# Side-chain changes in a minibinder against Trp repressor

The target was the Trp repressor of Spirochaeta thermophila.

Target sequence: MGKNDVRNYYNELVEAIASVDDPEKLARFFDELFTPAERARFALRWELMVLLAHGYTQREVADRLGVSLCKVTRGAKILKNPSSVTWELLERMEEAHAKKNPAQ

Starting binder sequence: NNDDDDDLITKLYMERIMKKIKKFLGDDDDDDEIKAMLKKLKTLKGKDAVKLMRKLLAIAREKAKKKKKQ

A model of the two together, with the target as the first chain:
């Protein structure tokens, strides 16, 4: 399988994920396709982005999560771009969370 | 440097949340609590500024709910 085939399958996976609007079904798909270790790494990456957006310094994030500063700096580079999709998703999840817990 | 990057990221977050607060409040910024929090916000940095901004957003959201029911 060549490099172009891997990129094509990656794009197809992204399209498959985007086609699912039921979070429970998507969670089952992730449970089937990925290992617990892979899912943990995904969750950790998301937490890293949340903490950076919430004003924790890169060093604080690295210390809190037990990850290399290099990994945190890559996350910071994404958030330096005000047009990044990550900002939109972070904001969207905060809105969803606020609707479930309006006092917070 | 990393300190400058951290400051920029916090600034970007604060800008996005302030737009939402203004949307909830509209032209109504007479509230003494809101005024006091905005004043205090100018003196804070990093996660402390974000924490206060999130509290302000929650207050603004609740005020918008009350107006919508009226």
């Amino acid at each position: 399988m060549g490099k172009n085939d891997v990129r094509n399958y990656y794009n197809e996976l992204v399209e498959a994920i985007a086609s699912v609007d039921d979070p429970e079904k998507l969670a089952r798909f992730f449970d089937e396709l990925f290992t617990p270790a892979e899912r943990a790494r995904f969750a950790l990456r998301w937490e890293l982005m949340v903490l950076l957006a919430h004003g924790y310094t890169q060093r604080e994030v690295a210390d809190r999560l037990g990850v290399s500063l290099c990994k945190v700096t890559r996350g910071a580079k994404i958030l330096k771009n005000p047009s990044s999709v990550t900002w939109e998703l972070l904001e969207r999840m905060e809105e969803a969370h606020a609707k479930k817990n309006p006092a917070q | 440097n990393n300190d400058d990057d951290d400051d920029l990221i916090t600034k970007l977050y604060m800008e996005r949340i302030m737009k939402k607060i203004k949307k909830f409040l509209g032209d109504d910024d007479d509230d003494d609590e809101i005024k006091a929090m905005l004043k205090k916000l100018k003196t804070l940095k990093g996660k402390d500024a974000v924490k206060l901004m999130r509290k302000l957003l929650a207050i603004a959201r609740e005020k918008a709910k009350k107006k919508k029911k009226q």

All structures and effects on binding described here were computed, and none has been tested by experiment.

## The binder's first helix

The first mutant changed isoleucine 9 and tyrosine 13 to phenylalanine. Ile9 had packed against the target's Ala76, Leu79 and Trp87, while Tyr13 lay against its Ala53, His54, Trp87 and Glu94, hydrogen-bonding to the glutamate. In simulations of the complex, the mutant was predicted to bind far less favorably than the starting sequence. No reliable binding geometry emerged, and the two changes could not be judged separately.

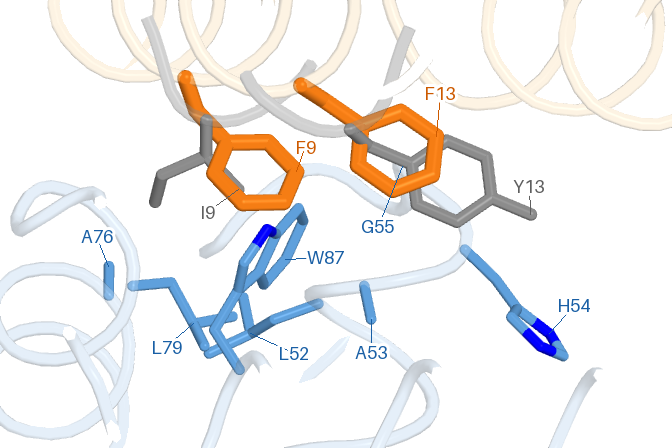
Isoleucine 9 and tyrosine 13 to phenylalanine near the target's Ala53, His54, Ala76, Leu79 and Trp87, with old side chains gray, new ones orange and target residues blue. Here and below, any dashes link polar atoms that lie close in one sampled model; the description keeps to bonds found in a majority of the models.

The next mutant changed asparagine 2 to lysine and aspartate 3 to proline. Asn2 had rested on the target's Gln58, and Asp3 only grazed its Arg59. Relative to the parent sequence, the mutant was predicted to bind worse. Neither new residue held a lasting contact, so losing the Gln58 packing may have mattered.

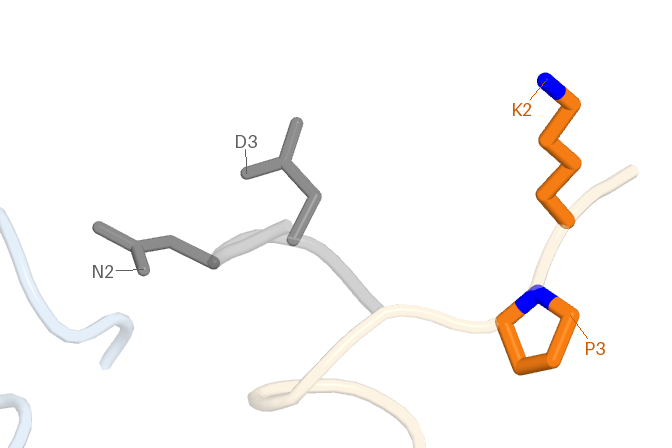
Asparagine 2 to lysine and aspartate 3 to proline, with the old binder laid onto the new pose and no target residue near enough to draw.

Tyrosine 13 to phenylalanine was then made alone, removing the hydroxyl that bonded to the target's Glu94. Owing to this change, the modeled complex strengthened, and Phe13 was carried into the parent sequence. The ring kept all its packing partners. The binder's Leu12 left the target's Lys80, but its Ile17 settled on Glu94 and its Arg54 on the target's His54 and Glu94. Closer packing apparently outweighed the hydrogen bond, and the earlier double mutant's loss now pointed to Phe9.

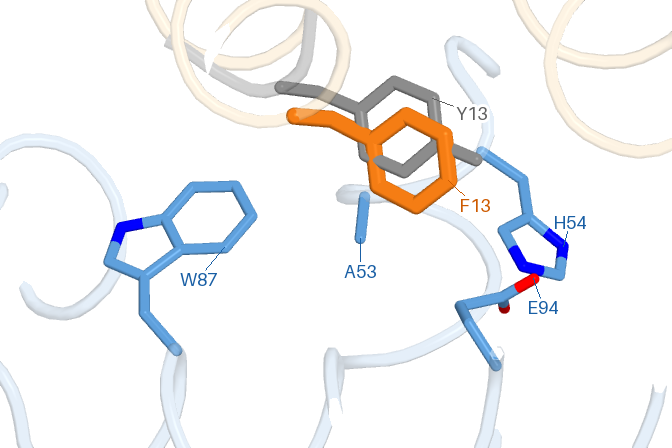
Tyrosine 13 to phenylalanine beside the target's Ala53, His54, Trp87 and Glu94.

Leucine 12 to asparagine was combined with phenylalanine 13 to tyrosine. Leu12 had covered the target's Pro82 and Trp87, next to the patch occupied by Phe13. In simulations, this mutant was predicted to bind less favorably than the parent sequence. Asn12 kept that packing and hydrogen-bonded to the target backbone at Leu79 and Lys80, while Tyr13 regained its bond to Glu94 but lost Ala53 and His54. The returning tyrosine could explain the decline, leaving the effect of Asn12 uncertain.

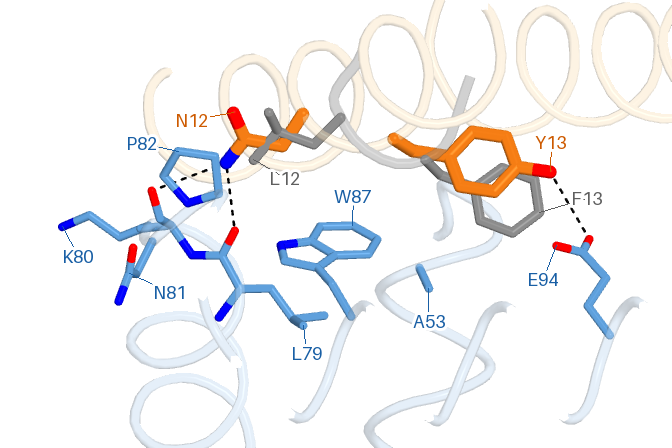
Leucine 12 to asparagine and phenylalanine 13 to tyrosine near the target's Leu79, Lys80, Pro82, Trp87 and Glu94.

## Polar contacts and the surface around the target's Trp87

In the binder's third helix, arginine 54 was changed to glutamate. The arginine had packed on the target's His54 and Glu94, forming a hydrogen bond to the former and a salt bridge to the latter. Relative to the parent sequence, predicted binding was much worse, and the binder could not be placed with confidence. Reversing the charge probably turned attraction to Glu94 into repulsion.

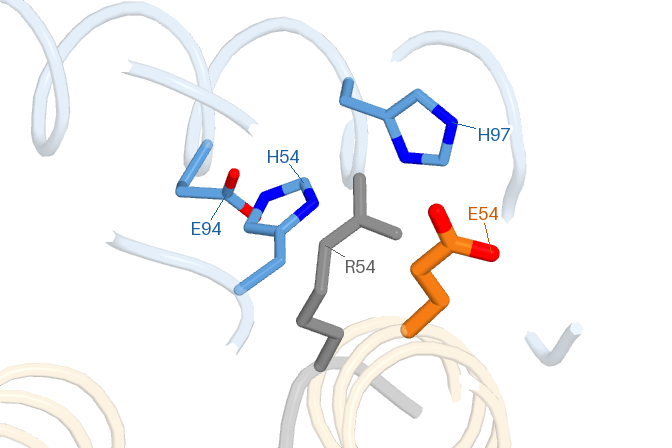
Arginine 54 to glutamate near the target's His54, Glu94 and His97, with the mutant laid onto the earlier design's pose.

Another mutant changed aspartate 6 to histidine and arginine 16 to asparagine. Asp6 had touched the target's Thr57 and hydrogen-bonded to both the backbone and side chain of Gln58. Arg16 had lain across the target's Trp87, bonding to the Pro82 backbone and pairing with Glu91. With these changes, the modeled complex weakened greatly and had no dependable arrangement. Disrupting either set of polar contacts could have been responsible.

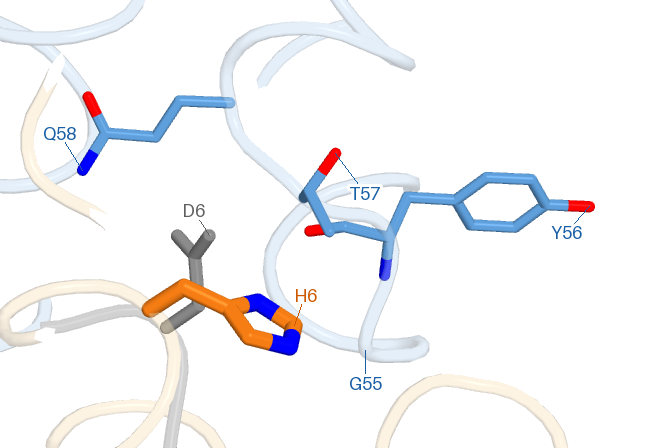
Aspartate 6 to histidine beside the target's Gly55, Tyr56, Thr57 and Gln58.

Isoleucine 9 to leucine altered the branching of the side chain seated on the target's Ala76, Leu79 and Trp87. In simulations, the mutant's computed binding was far less favorable than that of the parent sequence. Leu9 retained Ala76 and Leu79 but exchanged Trp87 for Lys80, and the binder's Asp5 gained a hydrogen bond to the target's Gln58. Since leucine and isoleucine are equal in size and similarly hydrophobic, the site appeared to select for shape.

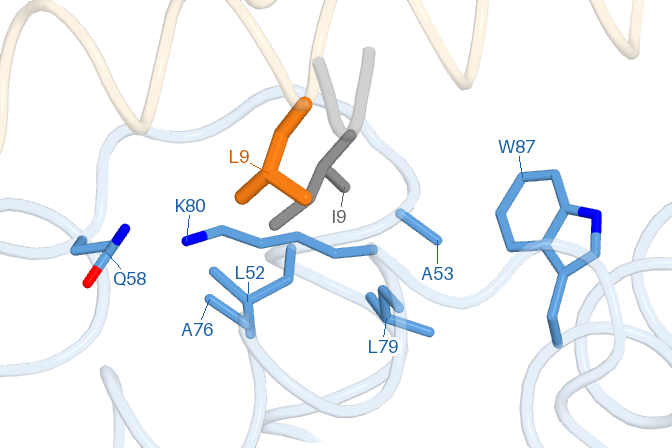
Isoleucine 9 to leucine among the target's Ala76, Leu79, Lys80 and Trp87.

Arginine 16 to tyrosine replaced the residue spanning the target's Pro82, Trp87 and Glu91. Relative to the parent sequence, the mutant was expected to bind much worse. Tyr16 packed on Trp87 and Glu91 but made neither the backbone hydrogen bond nor the salt bridge, and the binder's Ile17, Lys20 and Arg54 also lost contacts. The arginine's charged, hydrogen-bonding tip seemed to supply what packing alone could not.

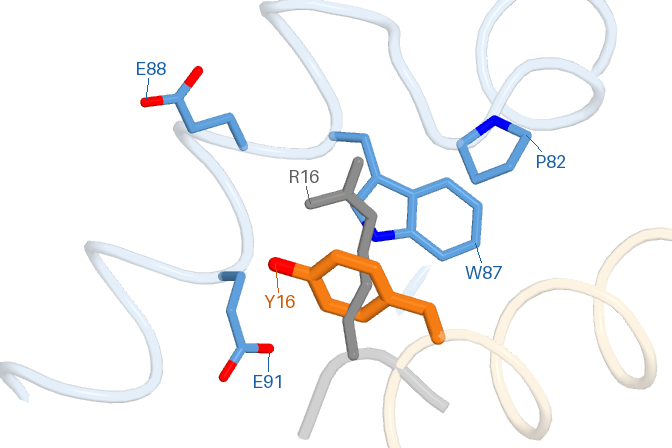
Arginine 16 to tyrosine near the target's Pro82, Trp87, Glu88 and Glu91.

Lysine 20 to glutamine was paired with glycine 46 to tryptophan. Lys20 had rested on the target's Glu91 and formed a salt bridge with Glu95, while Gly46, in a binder loop, lightly brushed the target's Gly55. Owing to the pair, the computed complex weakened sharply, with no clear binding mode. The lost charge was one possible cause, and a bulky ring in place of a flexible glycine was another.

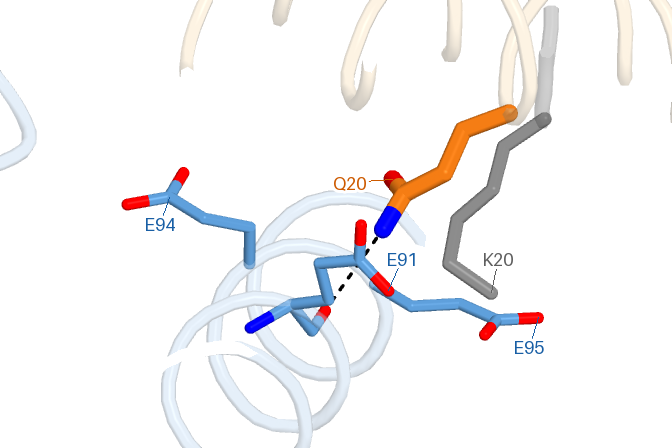
Lysine 20 to glutamine facing the target's Glu91, Glu94 and Glu95.

## The amino-terminal end and the middle of the first helix

Aspartate 6 to threonine was made with leucine 8 to aspartate. Asp6 had engaged the target's Thr57 and Gln58, and Leu8 had leaned on its Lys80. From simulations of the complex, the mutant was expected to bind less favorably than the parent sequence. Thr6 touched only the target's Gly55, Asp8 found no stable partner, and the binder's Lys47 lost its backbone bond to Gly55. New packing by the binder's Asp3 and Leu12 apparently did not compensate.

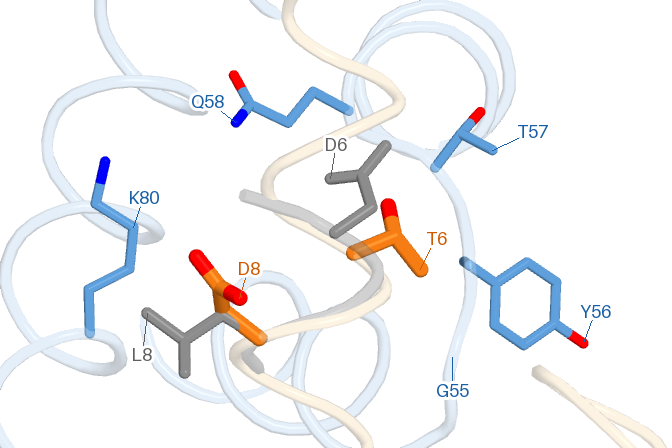
Aspartate 6 to threonine and leucine 8 to aspartate near the target's Gly55, Thr57, Gln58 and Lys80.

Aspartate 3 to tyrosine altered a position that had no persistent contact with the target. Relative to the parent sequence, predicted binding was worse. Tyr3 made no lasting contact either, so the contacts did not explain the result.

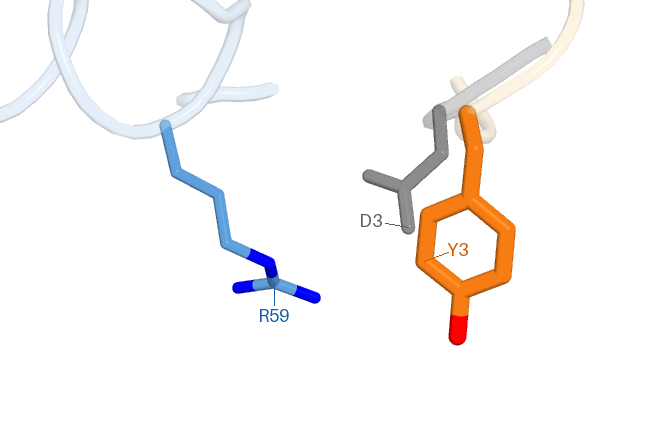
Aspartate 3 to tyrosine near the target's Arg59.

Arginine 16 to phenylalanine put a nonpolar ring where the arginine had met the target's Pro82, Trp87 and Glu91. Owing to this change, the modeled complex weakened greatly, and the binder's position became uncertain. Like tyrosine and asparagine, phenylalanine lacks arginine's positive charge, which suggested a shared cause for the losses involving this position.

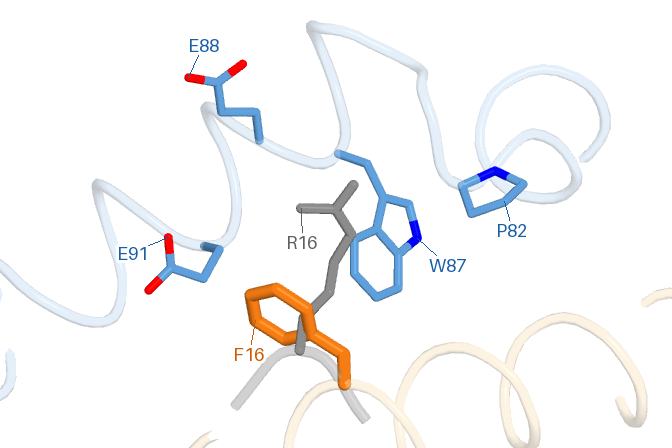
Arginine 16 to phenylalanine near the target's Pro82, Trp87, Glu88 and Glu91.

Isoleucine 9 to leucine was next combined with glutamate 62 to methionine. Ile9 had contacted the target's Ala76, Leu79 and Trp87, and Glu62, in the third helix, its Pro102. In simulations, the mutant was predicted to bind far less favorably than the parent sequence. Leu9 again missed Trp87, and Met62 did not stay against the target. The leucine was probably sufficient to explain the loss.

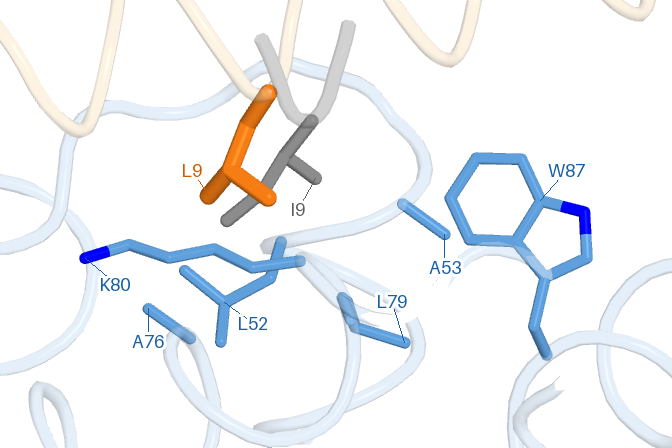
Isoleucine 9 to leucine among the target's Leu52, Ala76, Leu79 and Trp87.

Lysine 20 to leucine removed the charge from the residue that touched the target's Glu91 and paired with Glu95. Relative to the parent sequence, the mutant was predicted to bind about the same, and it was not retained. Leu20 packed on both glutamates, and the binder's Phe24 reached Glu95, with smaller rearrangements along the third helix. The salt bridge thus seemed replaceable by packing. This shifted suspicion for the earlier loss toward Trp46, although Gln20 was never tried alone.

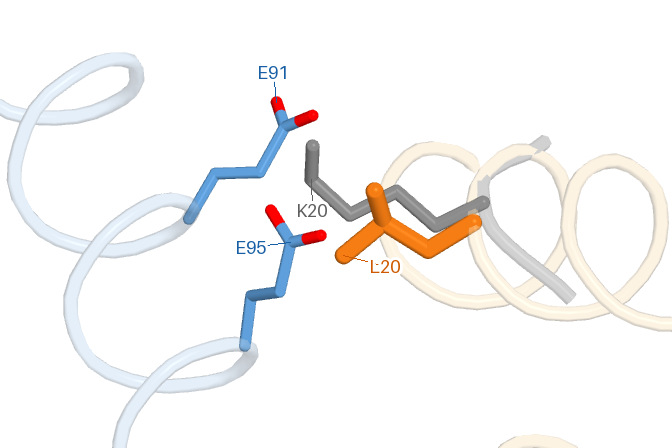
Lysine 20 to leucine beside the target's Glu91 and Glu95.

## The third helix and the edges of the interface

Leucine 12 to glutamate accompanied lysine 47 to leucine. Leu12 had packed on the target's Pro82 and Trp87. Lys47 had lain against its Gly55 and Tyr56, with a backbone hydrogen bond to Gly55 and a salt bridge to Glu60. With both changes, the computed complex weakened severely, and no trustworthy placement was found. Putting a charge on a nonpolar patch, losing the salt bridge, or both may have been the cause.

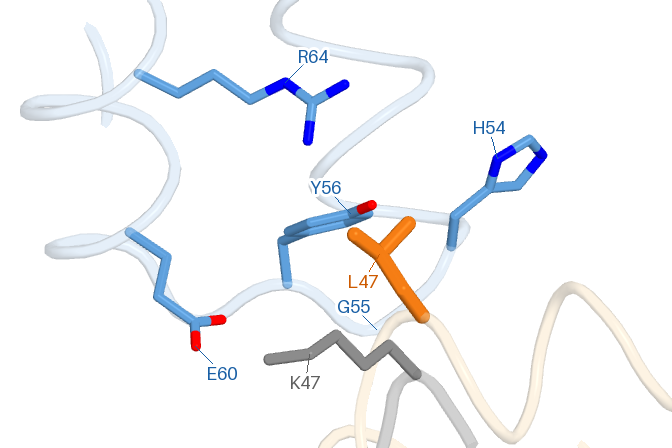
Lysine 47 to leucine near the target's Gly55, Tyr56 and Glu60, with the mutant laid onto the earlier design's pose.

Lysine 55 to histidine was made with arginine 61 to glutamate. Lys55 had scarcely reached the target's Gln104, while Arg61 packed on its Ala98 and Lys99, close to the lysine's like charge. In simulations, the mutant's predicted binding was less favorable than that of the parent sequence. His55 packed on Gln104, and Glu61 touched Lys99 and hydrogen-bonded to its backbone. Position 61 lost Ala98, however, and the binder's Glu62 left the target's Pro102. Removing the like charge was evidently not enough in this combination.

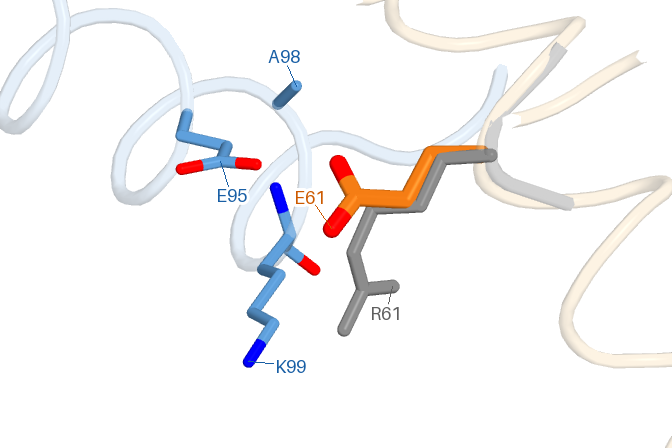
Arginine 61 to glutamate near the target's Glu95, Ala98 and Lys99.

Asparagine 2 to leucine was paired with arginine 61 to tyrosine. Asn2 had touched the target's Gln58, and Arg61 its Ala98 and Lys99. Relative to the parent sequence, the mutant was predicted to bind better, and both changes were kept. Leu2 packed on the target's Arg59, Tyr61 rested on Lys99, and the binder's Phe24 gained contact with the target's Glu95. Uncharged side chains may have suited the hydrocarbon stems of these basic residues, but neither change was tested alone.

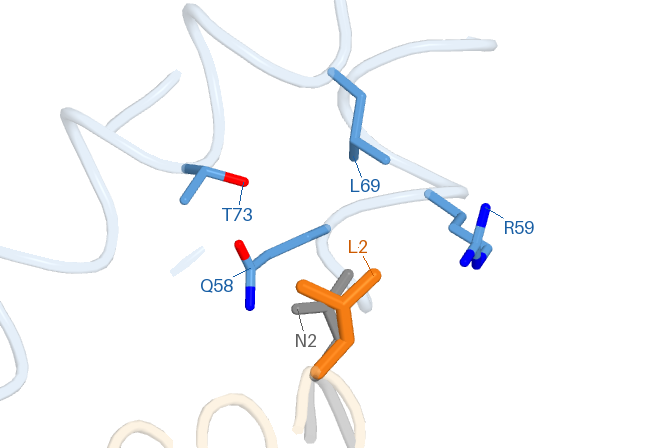
Asparagine 2 to leucine near the target's Gln58, Arg59, Leu69 and Thr73.

## What the target asked of a binder

The best design carried Leu2, Phe13 and Tyr61. Its interface was modeled with confidence, and its predicted binding was far better than that of the starting sequence.

Final binder sequence: NLDDDDDLITKLFMERIMKKIKKFLGDDDDDDEIKAMLKKLKTLKGKDAVKLMRKLLAIAYEKAKKKKKQ

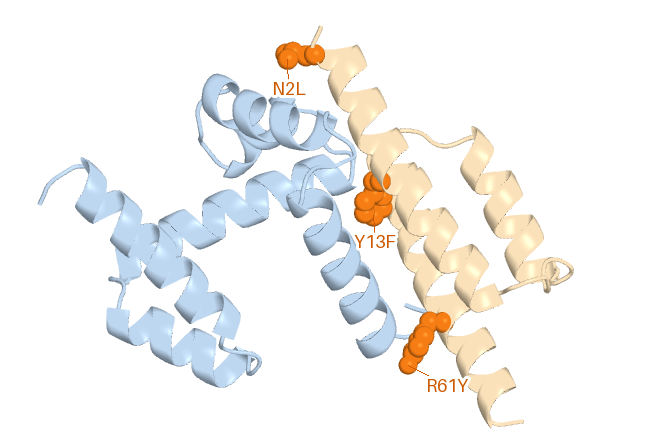
The final complex, with the target pale blue, the binder pale orange and side chains differing from the start shown as orange spheres.

The predictions favored a closely fitted hydrophobic center around the target's Trp87, with isoleucine at binder position 9 and phenylalanine rather than tyrosine at 13. Beside this center, they favored arginine at 16, reaching the target's Pro82 backbone and Glu91, and at 54, meeting its His54 and Glu94. Evidence from paired changes more tentatively supported keeping the binder's Asp6 against the target's Gln58, Leu8 against Lys80, Leu12 against Pro82 and Lys47 against Glu60, along with the loop residue Gly46.

At the edges, position 20 accepted lysine or leucine, and leucine at 2 together with tyrosine at 61 improved predicted binding. The models argued against leucine and probably phenylalanine at 9, aromatic rings at 16, glutamate at 54 and tyrosine at 3. Added hydrogen bonds did not reliably help, and several came in mutants that had given up packing.